# Designing a minibinder against an archaeal Pcc1-like subunit

An exposed strand edge needs backbone hydrogen-bond partners, while a helix that mixes greasy and charged side chains needs both nonpolar cover and polar company. This site on the archaeal Pcc1-like subunit of the KEOPS complex presents both problems to an 88-residue minibinder.

Target sequence: MPRAIIELPGSEEIYKALNVEAGREIPRTKVNIVSNENLEIIIDADDSHALRAALNSYLRWIELAYDIMEVIENGRIESDSSSTGET

Starting binder: SPLTIHLELELDGDAREALRIVLDAAAWARRFEDYVLRVSFRPGPRARSRRARRAAARSPLRFERADGREVVPSDEEILREIERIARQ

A model of the two together, with the target as the first chain:
């Protein structure tokens, strides 16, 4: 079975987001998400076409998670600045 | 730390689809501004011989982002390498 292993710096927020998405079944694949020093996403697929579809889905979800984390961080910074000033 | 994508593809697999997977992975990794992409071939269900297993163990492709040019070969060069490895 062809396999893809995505490894990225550990993040509790990304791990939680991906576990929610991993609850959705992707045809002809098995996905295992392991959180250690790094976050590892292990995709086992029946064939290359299934692998490609799952790989793209998980990388898209990782990009979305990064974008969301960036928005939250920027909003926290802006909020802190606003709350110390007077409107 | 870079985003690392390790692809373990089958020697008896589709070389064109393998290229598409490698290119997709590289494109995604560039969006994260740093990456390591490794491609190795493993014996598939039809590749049970000791020769096929040794070939798989000796065929890593490694692409890394680096400052400068030519970290990743062209699409055609990558396809040729995948086909060469898959065909022996």
């Amino acid at each position: 079975m062809p396999r893809a292993i995505i490894e990225l710096p550990g993040s509790e927020e990304i791990y939680k987001a991906l576990n929610v998405e991993a609850g959705r079944e992707i045809p002809r694949t098995k996905v295992n998400i392991v959180s250690n020093e790094n976050l590892e996403i292990i995709i086992d697929a029946d064939d290359s076409h299934a692998l490609r579809a799952a790989l793209n889905s998980y990388l898209r979800w990782i990009e979305l998670a990064y974008d969301i984390m960036e928005v939250i961080e920027n909003g926290r910074i802006e909020s802190d600045s606003s709350s110390t000033g007077e409107t | 730390s870079p985003l690392t994508i390790h692809l373990e593809l089958e020697l008896d697999g589709d070389a064109r689809e393998a290229l598409r997977i490698v290119l997709d992975a590289a494109a995604w990794a560039r969006r994260f501004e740093d990456y390591v992409l490794r491609v190795s071939f493993r014996p598939g269900p039809r590749a049970r011989s000791r020769r096929a297993r040794r070939a798989a163990a000796r065929s890593p492709l490694r692409f890394e982002r680096a400052d400068g040019r030519e970290v990743v070969p062209s699409d055609e060069e990558i396809l040729r390498e995948i086909e060469r490895i898959a065909r022996q």

In the starting model, the binder's first strand pairs with the target's strand from Arg3 to Glu7, and its first helix lies along the target's helix from Ser48 to Tyr66. All structures and binding outcomes here are computational predictions, not experimental measurements. Each mutant is built on the running best and compared with it, and all mutations are in the binder.

## 1. L7W, E17N and D24W

What happens when L7W in the first strand joins E17N and D24W in the first helix?

The mutant ranks far lower, and no reliable complex is modelled. In the starting design, Leu7 rests against the target's Ala4, while Glu17 and Asp24 both form salt bridges with the target's Arg52. Losing both acids and adding two bulky rings could each be costly, but their effects cannot be separated here.

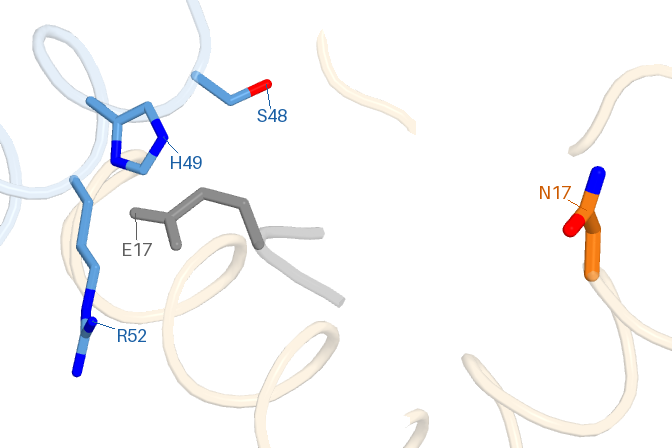
E17N is shown with the mutant laid onto the earlier pose, the old side chain in gray, the new in orange, and target residues Ser48, His49 and Arg52 in blue. Here and below, any dashes link polar atoms that lie close in one sampled model; the discussion ignores those that don't recur across predictions.

## 2. L7F and E10L

How does the first strand respond to L7F with E10L?

This pair underperforms badly in silico, leaving the binder's placement uncertain. Glu10 originally lies against the target's Met1 and Pro2 and hydrogen-bonds to the Met1 backbone, which a leucine side chain cannot do. Phenylalanine at position 7 may also be too bulky beside the target's Ala4.

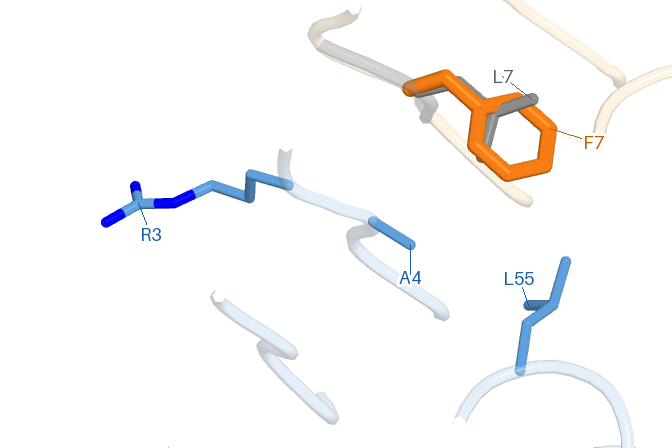
L7F is shown with target residues Arg3, Ala4 and Leu55.

## 3. E17P

What does E17P alone do in the first helix?

It is predicted to destabilize the complex severely, and no convincing binding arrangement emerges. Glu17 touches the target's Ser48 and His49, hydrogen-bonds to His49 and pairs with Arg52. Proline offers neither charge nor side-chain hydrogen bonding, and it restricts the backbone, so lost contacts or altered helix geometry could be responsible.

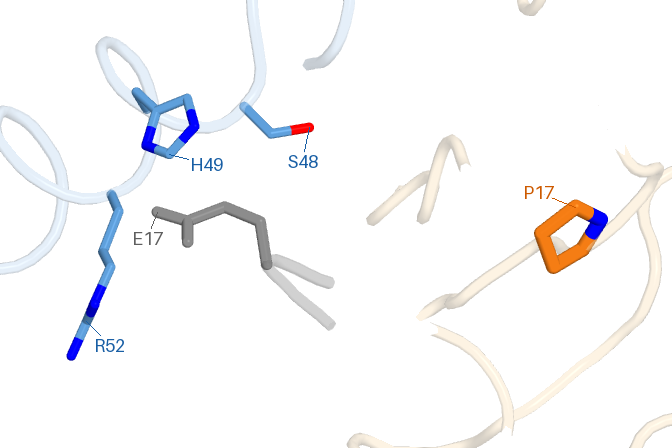
E17P is shown near target residues Ser48, His49 and Arg52, with the mutant laid onto the earlier pose.

## 4. L9V

Does shortening a strand side chain with L9V change the ranking?

The mutant ranks about level with the running best, which stays in place. Leu9 only grazes the target's Leu51, and valine has no lasting target contact, so little seems to be at stake. Elsewhere, the binder's Leu7 gains contact with the target's Leu55, and Glu17 loses its salt bridge to the target's Arg52.

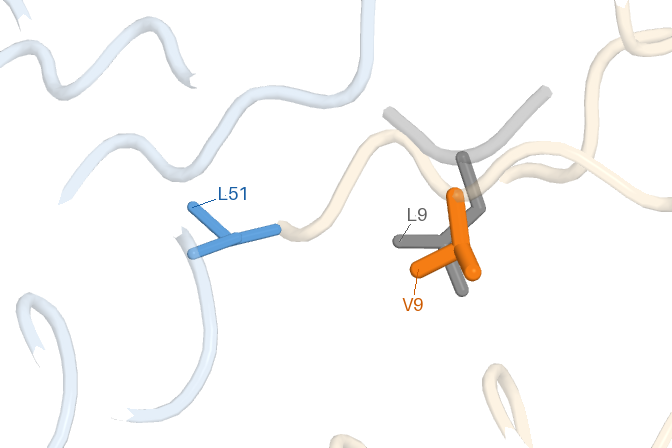
L9V is shown beside target residue Leu51.

## 5. L3S, L7F and R31H

How do L3S and L7F in the strand fare alongside R31H in the helix?

Together they score far below the running best, with no dependable docked structure. Serine gives up the nonpolar surface that Leu3 sets against the target's Leu8. Histidine, shorter and mostly neutral, is a poor substitute for Arg31 in its salt bridge to the target's Glu63. L7F appears in a second poor mutant, though again with company.

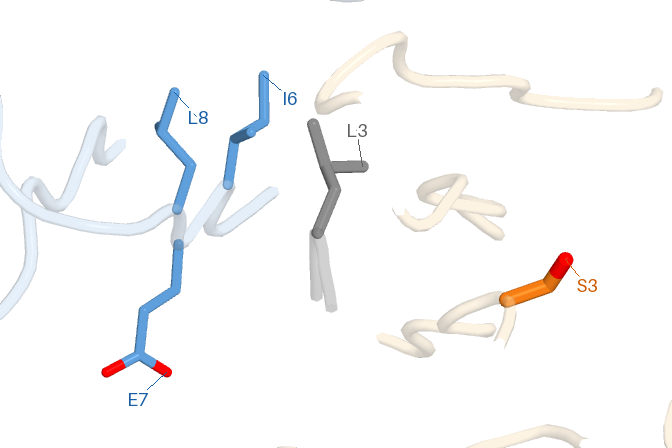
L3S is shown near target residues Ile6, Glu7 and Leu8, with the mutant laid onto the earlier pose.

## 6. L7Q, E17S and A25F

What follows from combining L7Q, E17S and A25F?

The mutant ranks much lower and cannot be placed reliably on the target. Glutamine brings a polar amide to Leu7's nonpolar contact, and serine lacks the reach and charge that Glu17 offers the target's His49 and Arg52. Ala25 just brushes the target's Leu55, where a phenyl ring may not fit. Any of these could contribute.

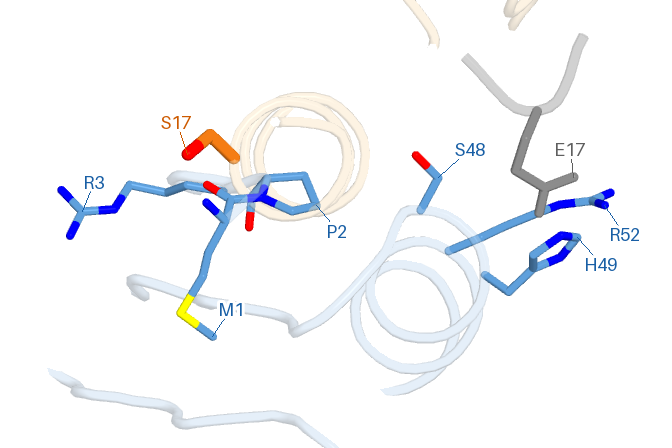
E17S is shown with target residues including Ser48, His49 and Arg52, with the mutant laid onto the earlier pose.

## 7. L7Q and R20Y

What if L7Q is paired with the helix mutation R20Y?

A large destabilization is predicted, and the binding geometry is left unresolved. Arg20 lies against the target's Arg52, so tyrosine would remove a close pairing of positive charges. Any such relief may be outweighed by polarity at position 7, or the tyrosine itself may fit badly.

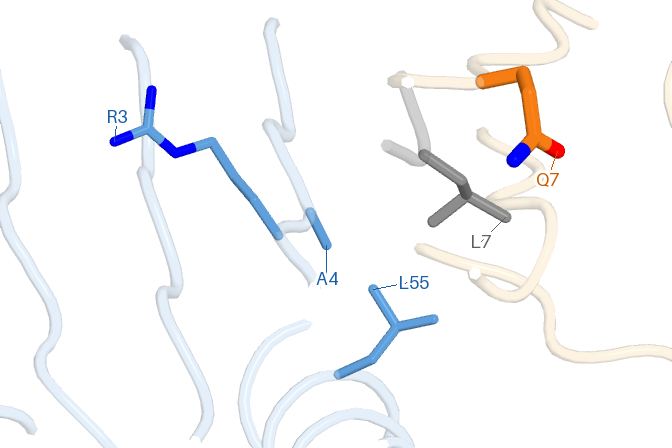
L7Q is shown near target residues Arg3, Ala4 and Leu55, with the mutant laid onto the earlier pose.

## 8. D24W, W28Y and F32I

How does the binder fare with D24W and W28Y in the helix and F32I just beyond it?

It underperforms by a wide margin, yielding no trustworthy model of the complex. Asp24 normally pairs with the target's Arg52 and hydrogen-bonds to Asn56. Trp28 also bonds to Asn56 and covers the target's Leu59, Arg60 and Glu63, while Phe32 meets its Ile62, Glu63 and Tyr66. This whole stretch is reshaped at once, so no single mutation can be blamed.

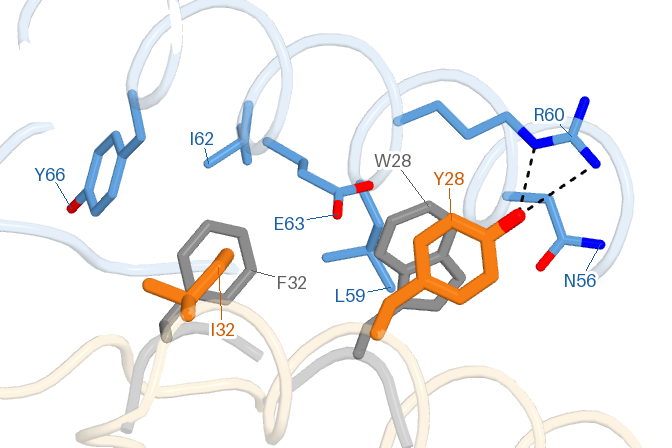
W28Y and F32I are shown with target residues Asn56, Leu59, Arg60, Ile62, Glu63 and Tyr66.

## 9. E10D

What is the effect of E10D, which keeps the charge on a shorter side chain?

The ranking is essentially unchanged, and Glu10 is retained. Aspartate loses the hydrogen bond to the target's Met1 backbone and only skims Met1 and Pro2. These contacts at the tip of the target chain therefore seem to contribute little.

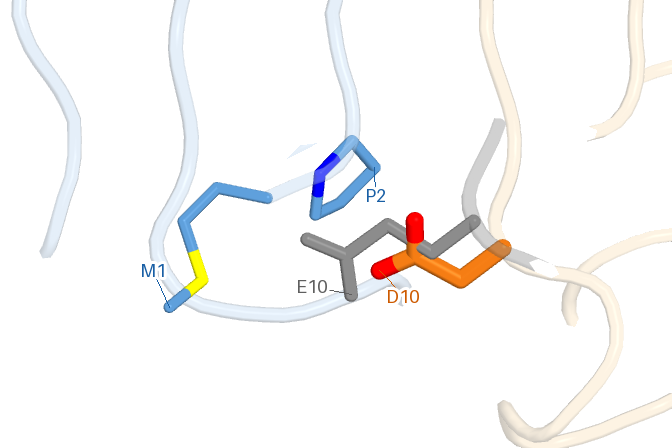
E10D is shown beside target residues Met1 and Pro2.

## 10. T4G and L7M

Where do the strand mutations T4G and L7M place the design?

They put it plainly below the running best. Gly4 keeps the backbone hydrogen bond to the target's Glu7, and Met7 still touches the target's Ala4, although the binder's Glu8 stops packing against the target's Arg3. Both new residues are more flexible than the old, which might loosen the strand.

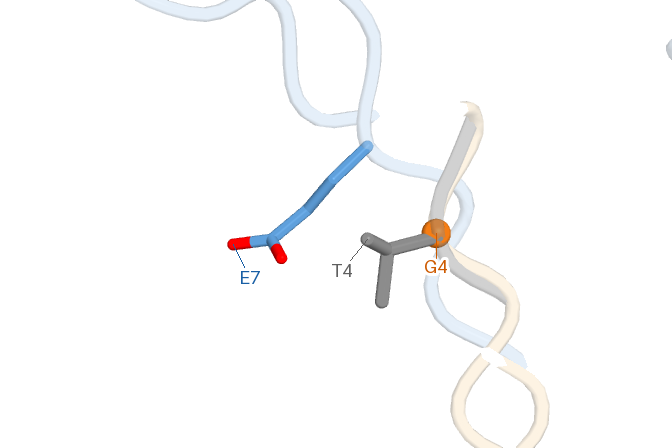
T4G is shown opposite target residue Glu7.

## 11. W28R

What happens when W28R exchanges an aromatic helix residue for a charged one?

The mutant outperforms the starting design in silico and becomes the running best. Arg28 loses tryptophan's hydrogen bond to the target's Asn56, but still lies along Leu59 and Arg60 and adds a salt bridge to Glu63. The binder's Arg31 now packs against that glutamate too. Arginine probably suits this spot because its long stem provides cover while its tip complements the acid.

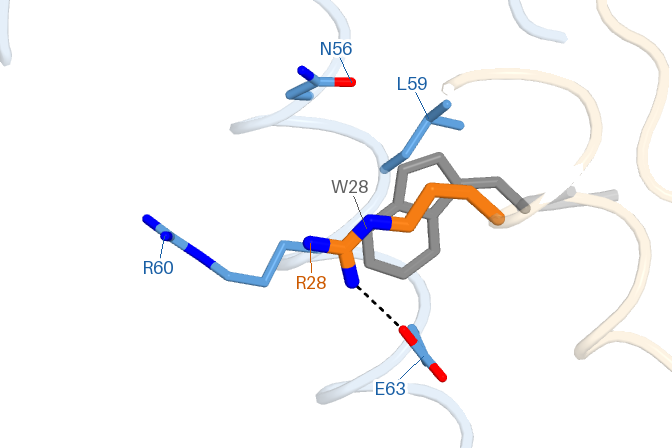
W28R is shown with target residues Asn56, Leu59, Arg60 and Glu63.

## 12. S1F, E8G and R20E

With Arg28 in place, what do S1F, E8G and R20E do together?

They are predicted to destabilize the complex greatly, and no credible docking remains. Ser1 touches the target's Pro9, and Glu8 both packs against the target's Arg3 and pairs with its backbone. Glycine removes that packing and may weaken the strand. R20E looks complementary to the target's Arg52, but it also places another acid between the binder's Glu17 and Asp24, and its own effect is unknown.

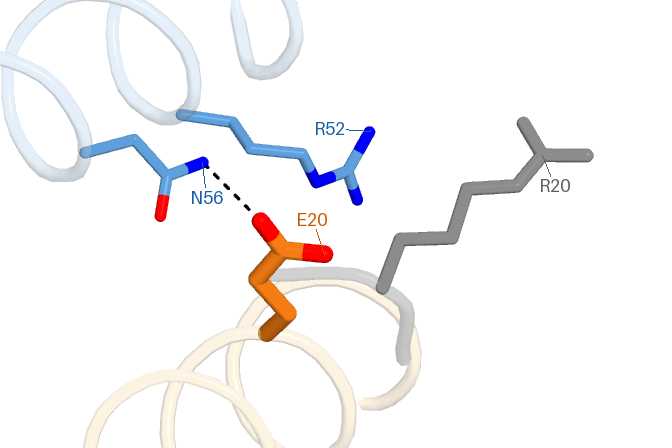
R20E is shown near target residues Arg52 and Asn56.

## 13. G44I and R62V

How do G44I in a loop and R62V in the third strand compare with the running best?

The mutant scores about the same and is not carried forward. Neither position holds a steady contact with the target before or after. Glu17 loses its salt bridge to the target's Arg52, as it does with L9V, suggesting that this one interaction can lapse at little cost.

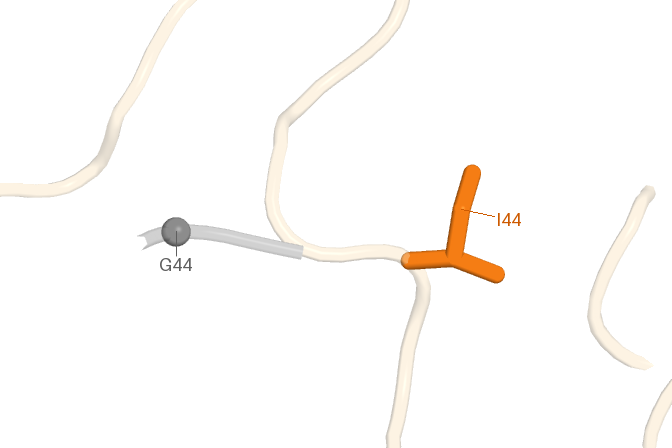
G44I is shown with the old binder laid onto the new pose and no target residue close enough to draw.

## 14. S40T and I82L

What comes of two conservative mutations, S40T in the second strand and I82L in the second helix?

The pair ranks clearly lower. Neither the old nor the new side chains engage the target consistently, so the contacts do not explain the decline. A change in the binder's own packing is one possibility.

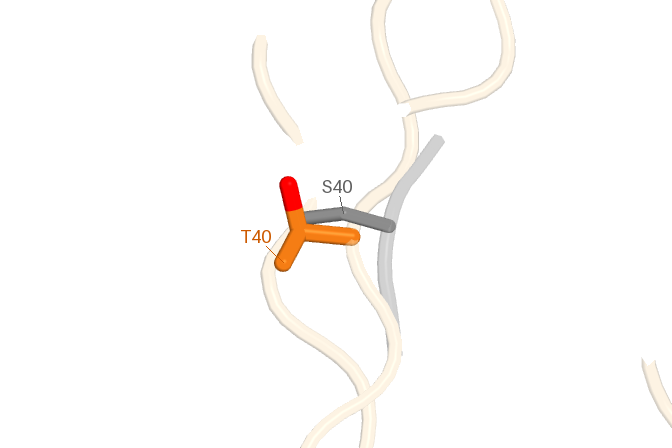
S40T is shown with no target residue close enough to draw.

## 15. L23A, R58A and D67G

What results from trimming side chains with L23A in the first helix and R58A and D67G in loops?

This mutant scores above the running best and replaces it, so all three mutations are kept. None of these positions has a persistent target contact in either design. The interface offers no explanation for the gain, and no individual mutation can take the credit.

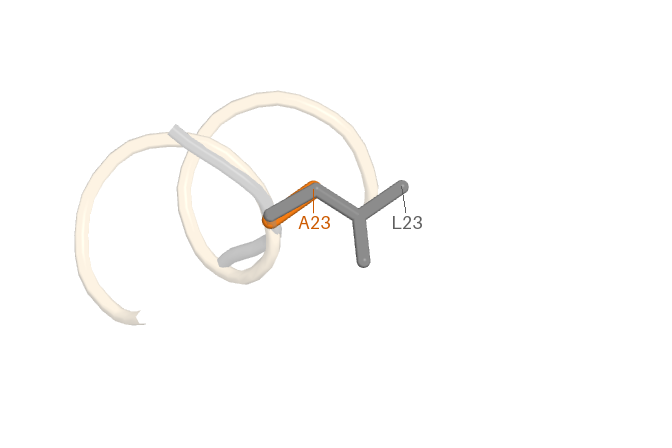
L23A is shown with no target residue close enough to draw.

## 16. H6T

How does H6T fare in the middle of the first strand?

It neither outperforms nor underperforms the running best appreciably, and His6 stays. Both residues make the same backbone hydrogen bond with the target's Ile5. Because the link runs through the main chain, a strand-friendly threonine can apparently serve as well.

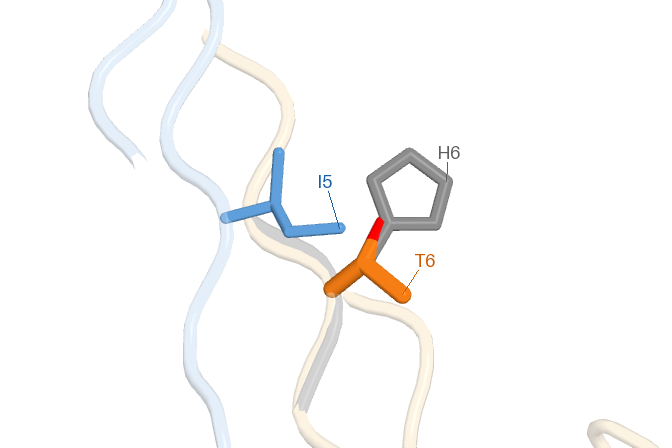
H6T is shown opposite target residue Ile5.

## 17. L7N

What does L7N do on its own?

The mutant ranks far lower, with no well-defined position on the target. Asparagine is close to leucine in size, but puts a polar amide where Leu7 meets the methyl group of the target's Ala4. This isolated change suggests a need for nonpolar packing. The poor mutants containing tryptophan, phenylalanine, glutamine or methionine here hint that shape matters too, although each carries other mutations.

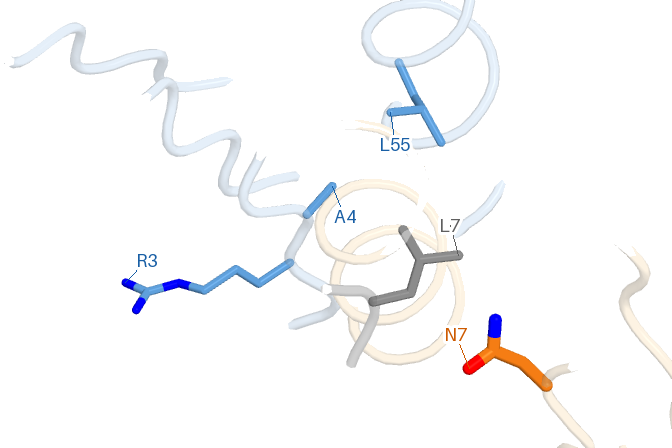
L7N is shown near target residues Arg3, Ala4 and Leu55, with the mutant laid onto the earlier pose.

## 18. A18P and A27R

What happens when two helix alanines are replaced through A18P and A27R?

The pair is predicted to stabilize the complex and gives a new running best. Neither alanine has a steady target contact, whereas Pro18 lightly touches the target's Ser48 and Arg27 its Asn56. The binder's Arg28 also gains a hydrogen bond to Asn56. A subtly better seating of the helix may explain the gain, though the two mutations are not tested apart.

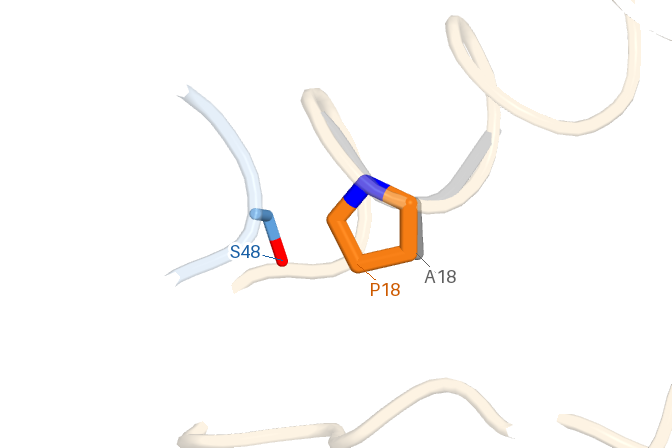
A18P is shown beside target residue Ser48.

## 19. R28W

What does R28W, restoring the original tryptophan, do in this altered binder?

The two versions rank about equally, so Arg28 remains. Both residues hydrogen-bond to the target's Asn56 and cover Leu59 and Arg60. Tryptophan trades the Glu63 salt bridge for packing and avoids placing a positive charge near Arg60, while the binder's Phe32 loses contact with Glu63. These effects may cancel, and arginine's earlier advantage appears to depend on the surrounding sequence.

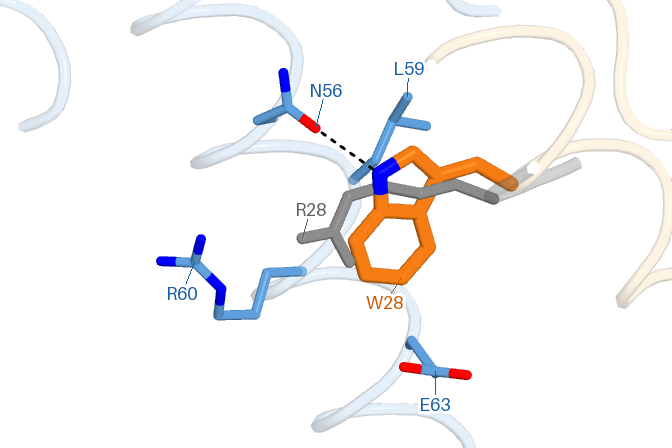
R28W is shown with target residues Asn56, Leu59, Arg60 and Glu63.

## The overall best design

The best design is mutant 18, which carries A18P, L23A, A27R, W28R, R58A and D67G. It ranks far higher than the start, and its interface is modelled with confidence.

Final binder: SPLTIHLELELDGDAREPLRIVADAARRARRFEDYVLRVSFRPGPRARSRRARRAAAASPLRFERAGGREVVPSDEEILREIERIARQ

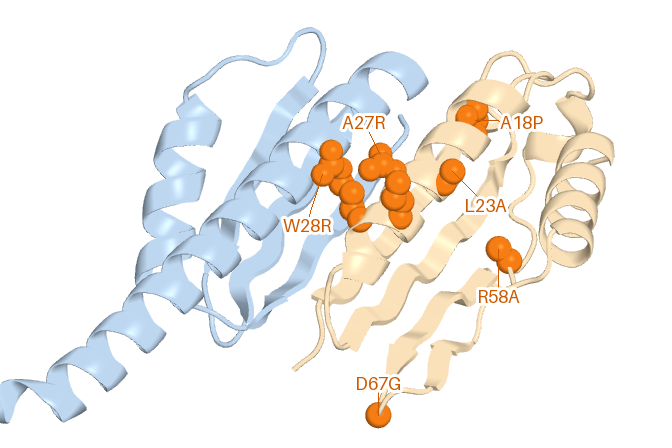
The final complex is shown with the target in pale blue, the binder in pale orange, and side chains that differ from the start as orange spheres.

## What this target wants from a binder

The predictions favor a strand that pairs through binder positions 4, 6 and 8 with the target's Glu7, Ile5 and Arg3. Position 6 accepts histidine or threonine, but both mutants that put glycine in this strand rank lower, albeit with other changes. Leucine is preferred at position 7, against the target's Ala4, while the binder's Ile5 covers the target's Leu59. Positions 9 and 10 tolerate slightly shorter side chains.

Along the helix, the favored design matches the target's charges. Glu17 and Asp24 flank the target's Arg52 and hydrogen-bond to His49 and Asn56 respectively, with Ile21 supplying nonpolar packing between them. Position 28 suits a long side chain, arginine or tryptophan, that covers the target's Leu59 and Arg60 and can reach Asn56. Arg31 pairs with the target's Glu63, and Phe32 lies against its Ile62 and Tyr66.

The clearest things to avoid in these predictions are asparagine at position 7 and proline at 17. Other replacements for Leu7 and tryptophan at 24 are suspect, though seen only in combinations. Residues away from the interface can move the ranking either way, so a sensible contact pattern alone does not settle which design is predicted to bind best.